# A nanobody on a DUF192 domain: reading the interface edit by edit

## The two chains

The target is a DUF192 domain-containing protein from a Bacillota bacterium. The binder is a nanobody (VHH). Both are numbered sequentially along the chains shown, so the nanobody numbers follow no antibody scheme.

Target: MQILNATKGTCLGTEIRIADTFLLRLKGLLGAAELCRGEGLLLIPCSMVHGFGMRIAVEVLYLDQSNRVMKIHELVPGRCGPYVAGARWVLELPIGTVSHSCTELGDLLLSTRT

Starting binder: QVQLQESGGGLVQAGGSLRLSCAASGSTISGYFVGWYRQAPGKQREFVAISKGGETYYAGSVKGRFTISRDNAKNTVYLQMNSLEPEDTAVYYCNVQVGIDAYWGQGTQVTVSA

Folding the sequences together gives this model.
Amino acid sequence: MQILNATKGTCLGTEIRIADTFLLRLKGLLGAAELCRGEGLLLIPCSMVHGFGMRIAVEVLYLDQSNRVMKIHELVPGRCGPYVAGARWVLELPIGTVSHSCTELGDLLLSTRT
Amino acid sequence: QVQLQESGGGLVQAGGSLRLSCAASGSTISGYFVGWYRQAPGKQREFVAISKGGETYYAGSVKGRFTISRDNAKNTVYLQMNSLEPEDTAVYYCNVQVGIDAYWGQGTQVTVSA
């Protein structure tokens, strides 16, 4: 799955995996040693994430029902991310992706398969 | 290494039409996100229209009036702008997403007079 920041005309990732089952969402990035540029995880439905069992920090985007960025958070191993009321899904990305894509609150994201 | 050249901008009366063109070189645009963005004086750049794989997306302010299209044989993207209004006055930019990289043209001025 590819995810585009439509507002900025930039790419967030080209190899985004989907966690759309309870077990996939619970697993998240558990035990992952790295998350490469262009990779990421989209959790659907989701409004909170945790870093327990993670080995790496990630950037987290919370998205509303209109696919707009509600919150940007850095999730470190062993911590919980905030609960964001109204978030419909969450996108986990490599550190540096937000700055490289110029992503800001309110930006519209688009997704497409390949 | 993708280069984009916009053309077709100019001065037009309200209610008029213009067709913008964006010629791409250095890579085919087939299979990639292509789009048009605009920036009015004192405003942030905003998306206008995006196309990939036969799917099109429009900003609400231009839906029904503007049409994005492409000619892959000519490696060119078009924006047909109808029923132009003074608030459509802006510099219009072509955008192409190749992998995780975004490419931009230099922009073409569109001015809509009352």

Everything here is computed, not measured: the structures and the verdicts on binding alike come from a model's view of the interface.

## The site

The target offers strand residues Gln2, Leu4, Gly9, Thr10, Cys11, Gly13, Leu108, Leu110, Ser111 and Thr112, with loop residues Ala6, Thr7, Lys8, Thr14, Arg37 and Gly38 around them. It is a mixed surface: greasy at the leucines, polar at the threonines, and rich in exposed backbone around Gly9.

In the starting model, the binder's Phe33 (CDR1) lies against Gln2, Leu4 and Thr112. In CDR2, Ile50 covers Leu4, Ala6 and Leu110, Lys52 rests on Thr112, and Tyr57 meets Leu110. In CDR3, Asn95 and Gln97 hydrogen-bond to the backbone of Gly9, Gln97 also contacts Leu4 and Thr10, and Ile100 sits on Cys11, Thr14 and Arg37. Two framework residues help: Tyr37 bonds to the backbone of Ala6 and Gly9, and Trp104 covers Gly9.

Each mutant below is compared with the template, the best design so far.

## The CDR3 loop

The first mutant carries p.Asp101Asn and p.Ala102Tyr. In the template, Asp101 lightly touches the target's Arg37, and Ala102 grazes Gly9 and Thr10. Would the binder bind better or worse after these edits?

Worse, apparently, and by a wide margin; the template is unchanged. The model finds no binding arrangement it trusts, so there are no new contacts to read. A bulky ring at 102 may crowd the surface near Gly9, but the two edits came together and neither can be singled out.

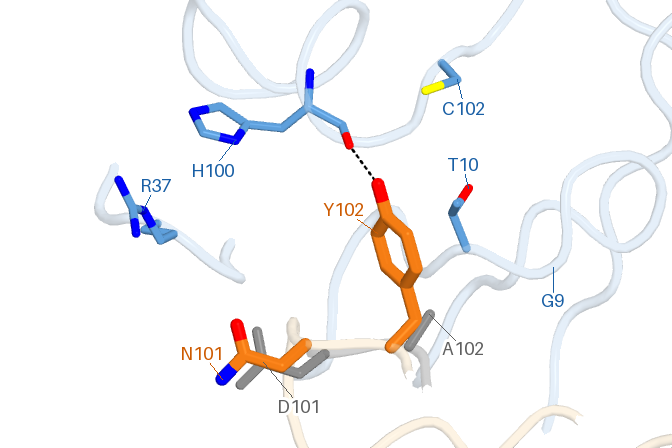
Close-up of p.Asp101Asn and p.Ala102Tyr, with the old side chains gray, the new ones orange, and target residues Gly9, Thr10, Arg37, His100 and Cys102 blue. Here and below, any dashes link polar atoms that lie close in one sampled model; only those that persist from model to model count as bonds in the text.

Next comes p.Gly99Arg. Gly99 makes only slight contact with the target's Gln2, Cys11 and Thr14. Which direction does binding move with this edit?

Upward, by prediction, and Arg99 enters the template. Yet Arg99 makes the same slight contacts as the glycine did, so the contacts do not explain the gain.

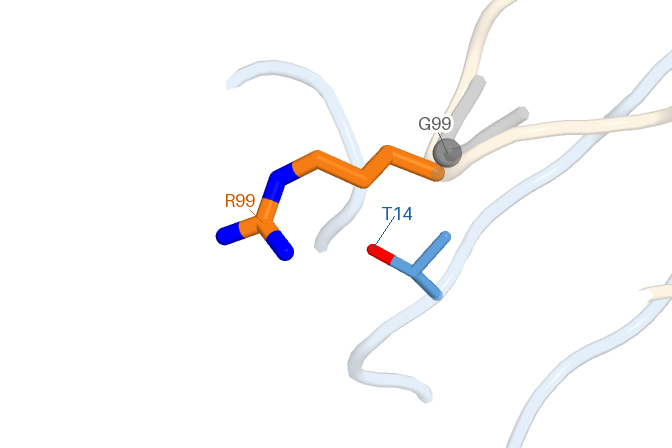
Close-up of p.Gly99Arg beside target residue Thr14.

Now p.Gln97Trp. In the current template, Gln97 hydrogen-bonds to the backbone of the target's Gly9, Thr10 and Cys11, and lies against Thr10 and Cys11. How would you describe the impact of this edit on binding?

Negative, most likely, so the model predicts; Gln97 stays. Trp97 covers Leu4 and Gly9 and still bonds to the backbone of Gly9 and Thr10. Arg99 gains a bond from its own backbone to Gln2, but Lys52 loses its bond to Gln2 and Asn95 its bond to Gly9. The large ring probably disturbs its neighbours more than it repays.

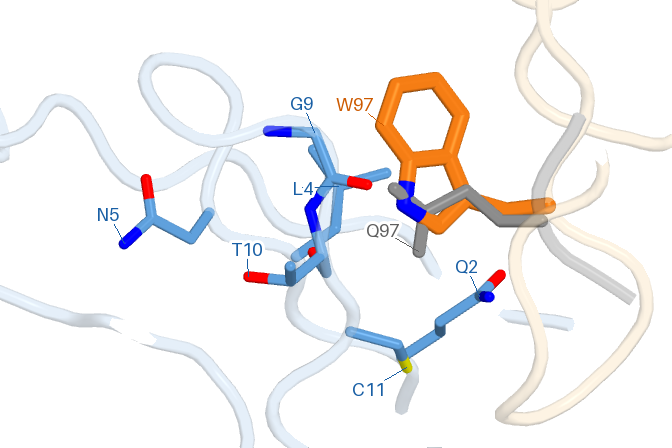
Close-up of p.Gln97Trp with target residues Gln2, Leu4, Asn5, Gly9, Thr10 and Cys11.

## CDR2 and CDR3 side by side

This mutant combines p.Lys52His, p.Ile100Asp and p.Ala102Pro. Lys52 hydrogen-bonds to the target's Gln2 and rests on Thr112; Ile100 covers Cys11, Thr14 and Arg37; Ala102 grazes Gly9 and Thr10. After these edits, does the binder bind the target more or less avidly?

Less avidly, it seems from the model, and the template stands. His52 keeps Thr112 but loses Gln2, Asp100 only skims Cys11, Gly13 and Thr14, and Pro102 just touches Gly9. Gln97 gains Leu4, while Asn95 loses its bond to Gly9. Trading a greasy side chain for a charged one at 100 may contribute, though the trio cannot be separated.

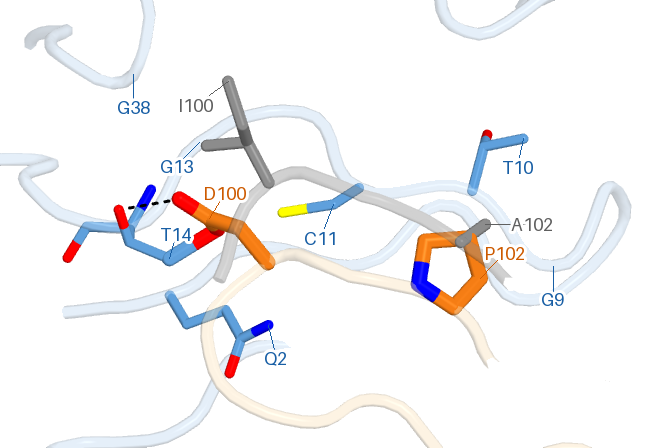
Close-up of p.Ile100Asp and p.Ala102Pro with target residues Gln2, Gly9, Thr10, Cys11, Gly13, Thr14 and Gly38.

Take p.Lys52Met alone. Lys52 still bonds to the target's Gln2 and rests on Thr112. Does the edit favour binding or disfavour it?

Neither, it seems; predicted binding is about the same, and Lys52 is kept. Met52 holds on to Thr112 but gives up the bond to Gln2, while nearby Ile50 now meets Leu4. The added greasy contact may offset the lost polar one.

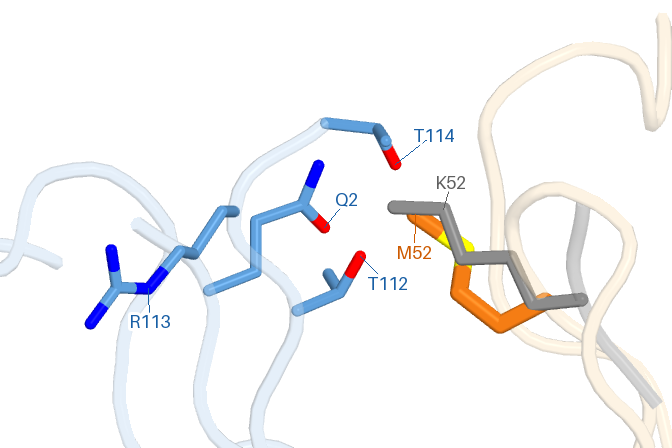
Close-up of p.Lys52Met with target residues Gln2, Thr112, Arg113 and Thr114.

The next mutant pairs p.Gln97Ile with p.Ala102Ser. Gln97 bonds to the backbone of the target's Gly9, Thr10 and Cys11 and lies on the last two; Ala102 grazes Gly9 and Thr10. Would the binder bind better or worse after these edits?

Better, by prediction, and both edits join the template. Ile97 covers Leu4, Gly9 and Thr10. Ser102 hydrogen-bonds to the backbone of Gly9 and rests on Thr10. Lys52 loses its bond to Gln2. A nonpolar side chain plausibly suits Leu4, but the pair shares the credit.

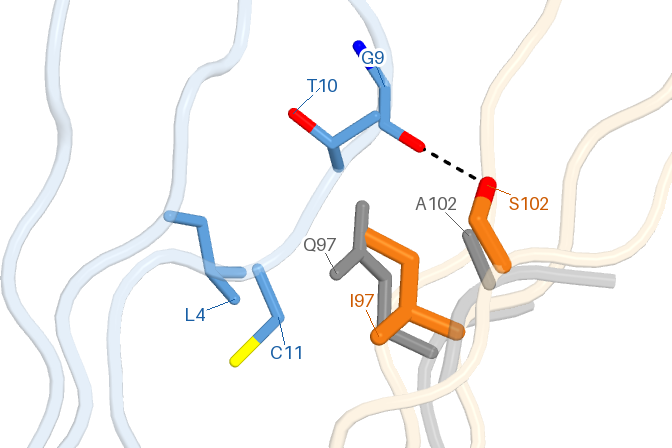
Close-up of p.Gln97Ile and p.Ala102Ser with target residues Leu4, Gly9, Thr10 and Cys11.

Three edits follow: p.Thr28Asp, p.Lys52Leu and p.Arg99Gly. Thr28 has no steady contact, Lys52 rests on the target's Thr112, and Arg99 lightly touches Gln2, Cys11 and Thr14. Which direction does binding move?

Upward again, the model predicts, and all three are carried forward. Leu52 now covers Leu4 and Leu110, Gly99 bonds to Gln2 through its backbone, and Asp28 still touches nothing. Tyr37 gains Lys8, while Ser102 loses Thr10. Leucine against leucines is a sensible greasy match, though the gain belongs to the trio.

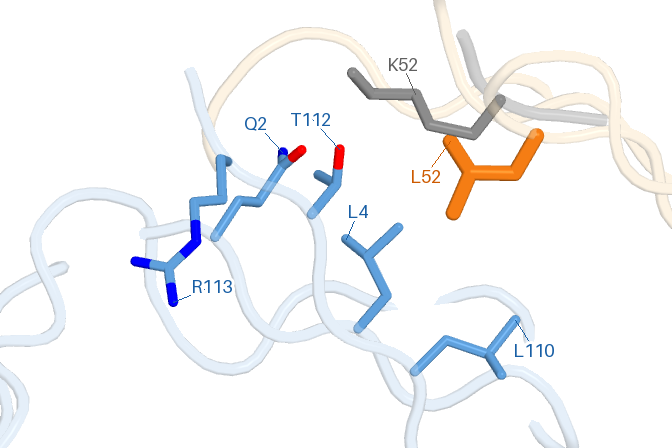
Close-up of p.Lys52Leu with target residues Gln2, Leu4, Leu110, Thr112 and Arg113.

## The CDR1 aromatic

Here the edit is p.Phe33Trp. Phe33 lies on the target's Leu4 and Ala6. How would you describe its impact on binding?

Negative, most likely, according to the model; Phe33 remains. Trp33 covers Leu4 and Leu110. Tyr37 gains Ala6 but loses Lys8, Ser102 regains Thr10, and the backbone bond from Gly99 to Gln2 disappears. The larger ring may push its surroundings out of a good fit.

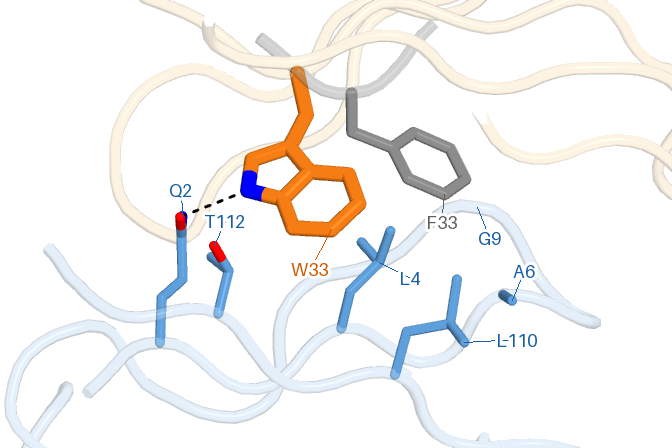
Close-up of p.Phe33Trp with target residues Gln2, Leu4, Ala6, Gly9, Leu110 and Thr112.

## Along CDR3, with CDR2 beneath

This mutant has p.Ile97Met and p.Gly99Ser. Ile97 covers the target's Leu4, Gly9 and Thr10; Gly99 bonds to Gln2 through its backbone. After these edits, does the binder bind more or less avidly?

Less avidly, in the model's estimate, so the template holds. Met97 keeps all its partners and adds Cys11, but Ser99 only brushes Cys11 and Thr14, without the bond to Gln2. Phe33 gains Gln2, Tyr37 swaps Lys8 for Ala6, and Ile100 loses Cys11 while its backbone bonds to the target's His100. The lost bond may matter, but the edits are not separated.

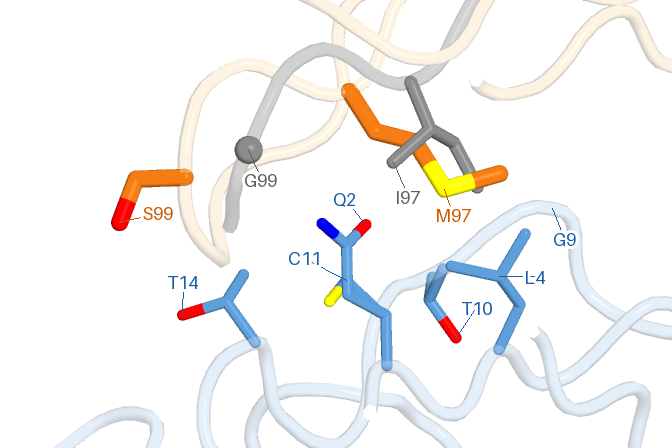
Close-up of p.Ile97Met and p.Gly99Ser with target residues Gln2, Leu4, Gly9, Thr10, Cys11 and Thr14.

Consider p.Ile100Gln. Ile100 lies on the target's Cys11 and Arg37. Does the edit favour binding or disfavour it?

Neither, as far as the model can tell, and Ile100 stays. Gln100 keeps Cys11 and exchanges Arg37 for Thr14. An uncharged polar side chain of similar size seems to be tolerated here.

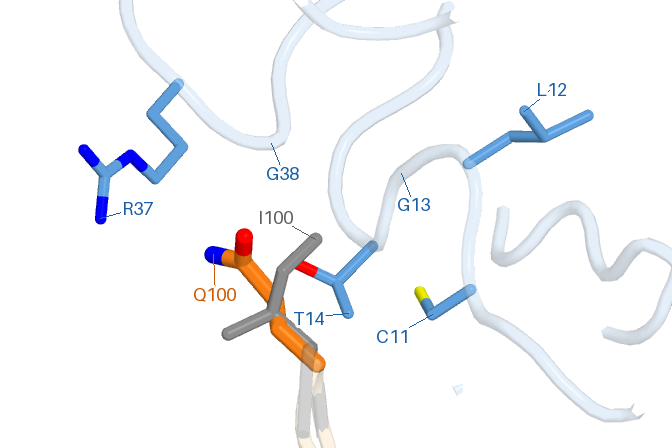
Close-up of p.Ile100Gln with target residues Cys11, Leu12, Gly13, Thr14, Arg37 and Gly38.

Now p.Leu52His, p.Ile97Asn and p.Val98Thr together. Leu52 covers the target's Leu4 and Leu110, Ile97 covers Leu4, Gly9 and Thr10, and Val98 has no steady contact. Would the binder bind better or worse?

Much worse, by prediction; none of the three is kept. The whole pose shifts. His52 moves to Thr112, Asn97 keeps Leu4 and bonds to the backbone of Gly9, and Thr98 still touches nothing. Ile50 gains Leu110, but Tyr37 loses Lys8, Gly99 its bond to Gln2, and Ile100 its hold on Cys11. Polar groups replacing greasy ones near the leucines are a likely factor, though the blame is shared.

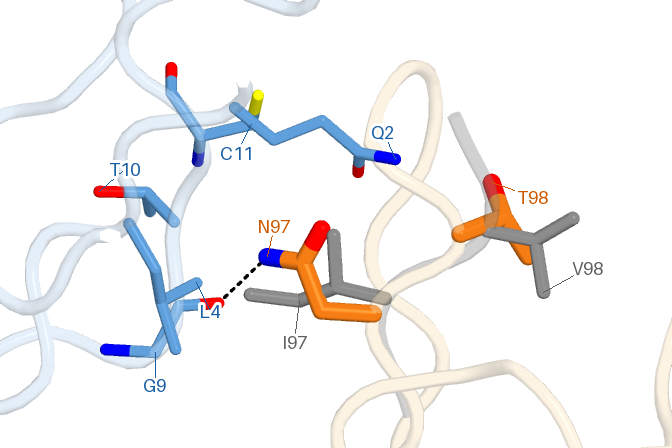
Close-up of p.Ile97Asn and p.Val98Thr with target residues Gln2, Leu4, Gly9, Thr10 and Cys11.

A milder-looking pair is p.Leu52Val with p.Ile97Met. The old residues are as before: Leu52 on the target's Leu4 and Leu110, Ile97 on Leu4, Gly9 and Thr10. Which direction does binding move?

Downward, the model predicts, and the template is retained. Val52 reaches only Thr112, while Met97 again adds Cys11. Tyr37 trades Lys8 for Ala6, Asn95 no longer rests on Gly9, and Gly99 loses its bond to Gln2. Valine's smaller side chain may be too short for the leucines, but Met97 changed at the same time.

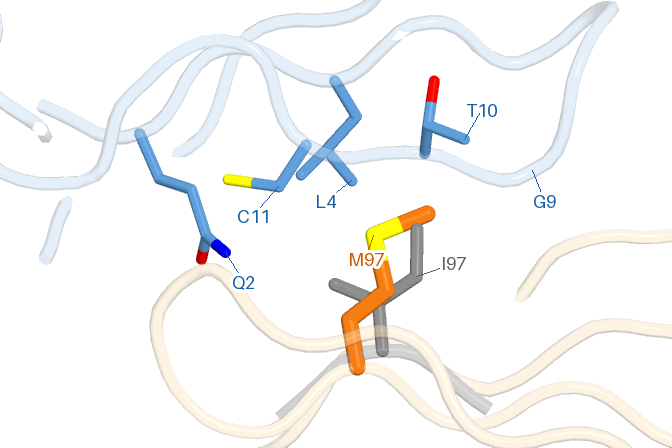
Close-up of p.Ile97Met with target residues Gln2, Leu4, Gly9, Thr10 and Cys11.

## CDR3, residues 97 to 102

Position 97 is now edited alone, with p.Ile97Arg. Ile97 covers the target's Leu4, Gly9 and Thr10. How would you describe the impact on binding?

Strongly negative, most likely, in the model's view; Ile97 stays. No trustworthy pose emerges, so no contacts can be compared. A long, charged side chain probably fits poorly where a greasy one met Leu4.

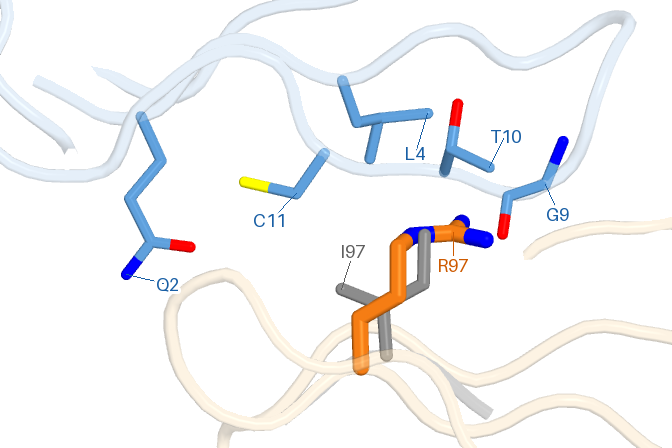
Close-up of p.Ile97Arg with target residues Gln2, Leu4, Gly9, Thr10 and Cys11.

Next is p.Ser102Pro. Ser102 hydrogen-bonds to the backbone of the target's Gly9. After this edit, does the binder bind more or less avidly?

Apparently neither; predicted binding looks unchanged, and Ser102 is kept. Pro102 cannot replace the side-chain bond and only grazes Gly9 and Thr10. That bond therefore seems to count for little in the model.

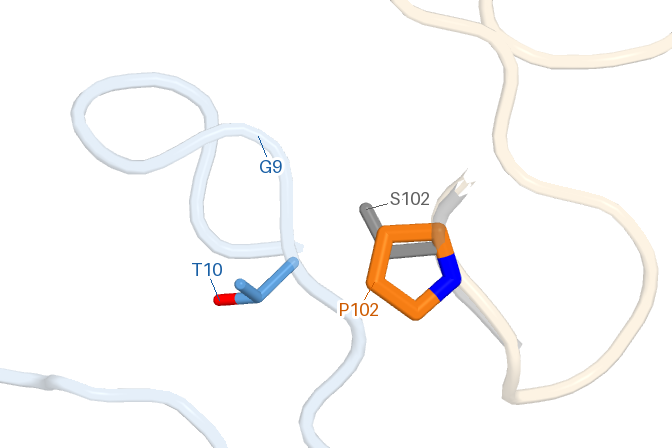
Close-up of p.Ser102Pro with target residues Gly9 and Thr10.

Position 97 takes the opposite charge in p.Ile97Glu, replacing the same contacts with the target's Leu4, Gly9 and Thr10. Does this favour binding or disfavour it?

It disfavours it heavily, by prediction, and Ile97 remains. Once more, no reliable pose appears. Since either charge fails here, charge itself looks unwelcome, whatever its sign.

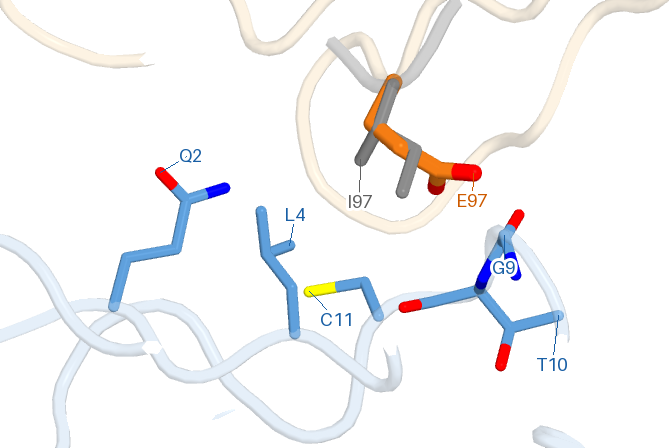
Close-up of p.Ile97Glu with target residues Gln2, Leu4, Gly9, Thr10 and Cys11.

Then p.Asp101Glu. Asp101 has no steady contact with the target in this template. Would the binder bind better or worse?

Neither; it should be similar, the model suggests, and Asp101 stays. Glu101 does form a salt bridge with the target's Arg37. Perhaps the cost of drawing both charges out of water cancels the benefit.

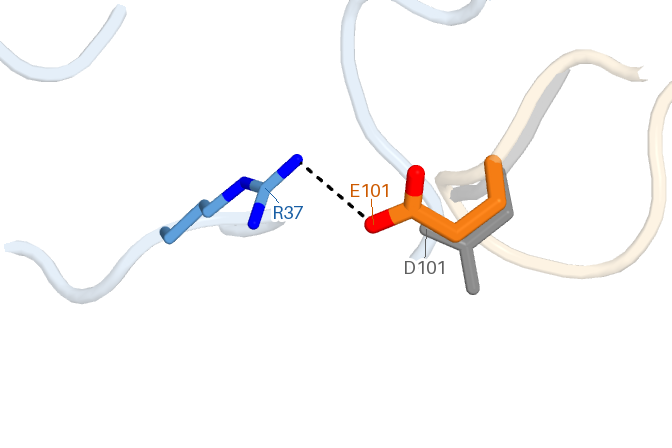
Close-up of p.Asp101Glu beside target residue Arg37.

## CDR2 and CDR3, residues 50 to 102

This mutant has p.Ile50Ala. In the current template, Ile50 barely reaches the target's Ala6. Which direction does binding move?

Upward, by prediction, and Ala50 enters the template. Ala50 itself touches nothing, but Phe33 gains Leu110, framework Phe47 gains Thr7, and Ile100 gains Gly13; Leu52 gives up Leu4. The smaller side chain may let its neighbours settle closer.

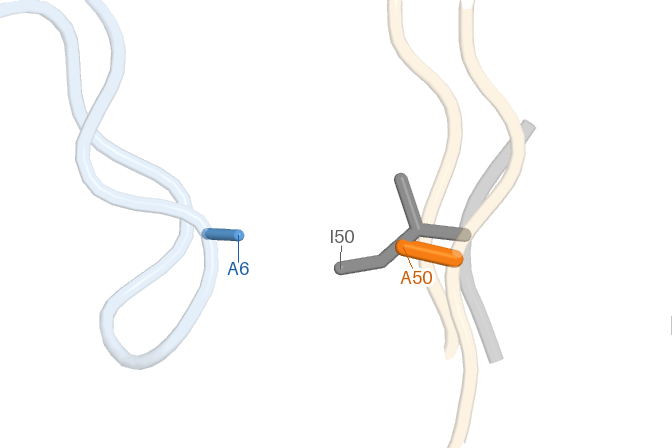
Close-up of p.Ile50Ala beside target residue Ala6.

Another pair is p.Ile97Thr with p.Ser102Ile. Ile97 covers the target's Leu4, Gly9 and Thr10, and Ser102 bonds to the backbone of Gly9. How would you describe the impact on binding?

Strongly negative, most likely, the model indicates; neither edit is kept. Thr97 retains only Leu4, while Ile102 covers Thr10 and Cys11. Phe47 gains Ala6 and Tyr57 gains Leu108, but Asn95 loses Gly9 and Ile100 loses Cys11 and Gly13. Threonine's smaller, more polar side chain may hold the site less well, though Ile102 could share the blame.

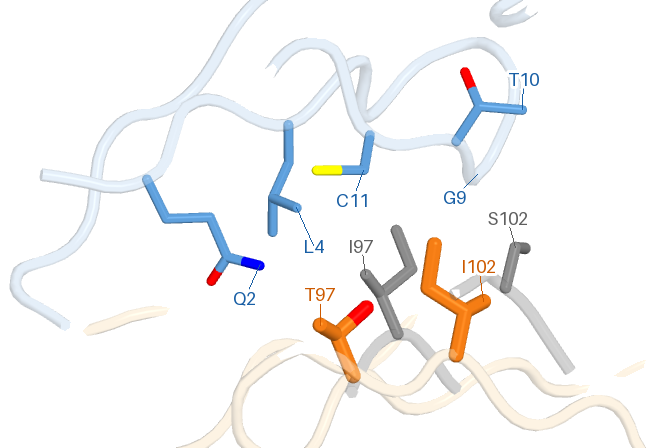
Close-up of p.Ile97Thr and p.Ser102Ile with target residues Gln2, Leu4, Gly9, Thr10 and Cys11.

## The whole interface

The best design overall is the template with Ala50 in place. It differs from the start by p.Thr28Asp, p.Ile50Ala, p.Lys52Leu, p.Gln97Ile and p.Ala102Ser; position 99 is back to glycine. It is predicted to bind far better than the start, with a confident modelled interface.

Best design: QVQLQESGGGLVQAGGSLRLSCAASGSDISGYFVGWYRQAPGKQREFVAASLGGETYYAGSVKGRFTISRDNAKNTVYLQMNSLEPEDTAVYYCNVIVGIDSYWGQGTQVTVSA

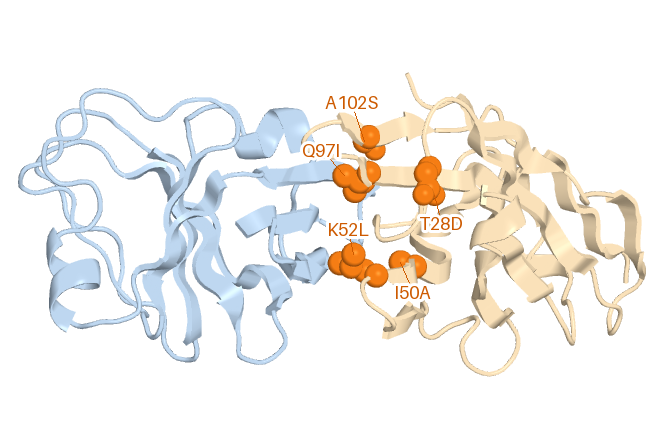
The whole complex, with the target pale blue, the binder pale orange, and the side chains that differ from the start shown as orange spheres.

## What this target wants from a binder

The predictions favor a greasy centre framed by hydrogen bonds. Position 97 matters most clearly: isoleucine, against Leu4, Gly9 and Thr10, outlasts every replacement tried. Arginine and glutamate each fail badly alone; methionine, asparagine and threonine lose only in company, so their own share is uncertain.

At 33, keep phenylalanine rather than tryptophan. At 52, leucine arrives in a winning trio and suits the target's leucines, while histidine and valine appear only in losing groups. At 50, small is favored: alanine contacts nothing, yet its neighbours gain.

Around these, Asn95 and Tyr37 supply side-chain hydrogen bonds to the target's backbone, and Trp104 covers Gly9. None of the three was edited, so their importance is inferred from the model alone.

The CDR3 tip is more forgiving. Position 100 accepts isoleucine or glutamine, position 101 aspartate or glutamate, and position 102 serine or proline. Tyrosine and isoleucine at 102, and aspartate at 100, occur only in losing combinations, so treat them with caution. Position 99 is unsettled: arginine helps early, yet glycine returns within a winning trio.

Above all, avoid charge at 97, and do not judge an edit by its new contacts alone: an added salt bridge changes little here, and a lost side chain helps.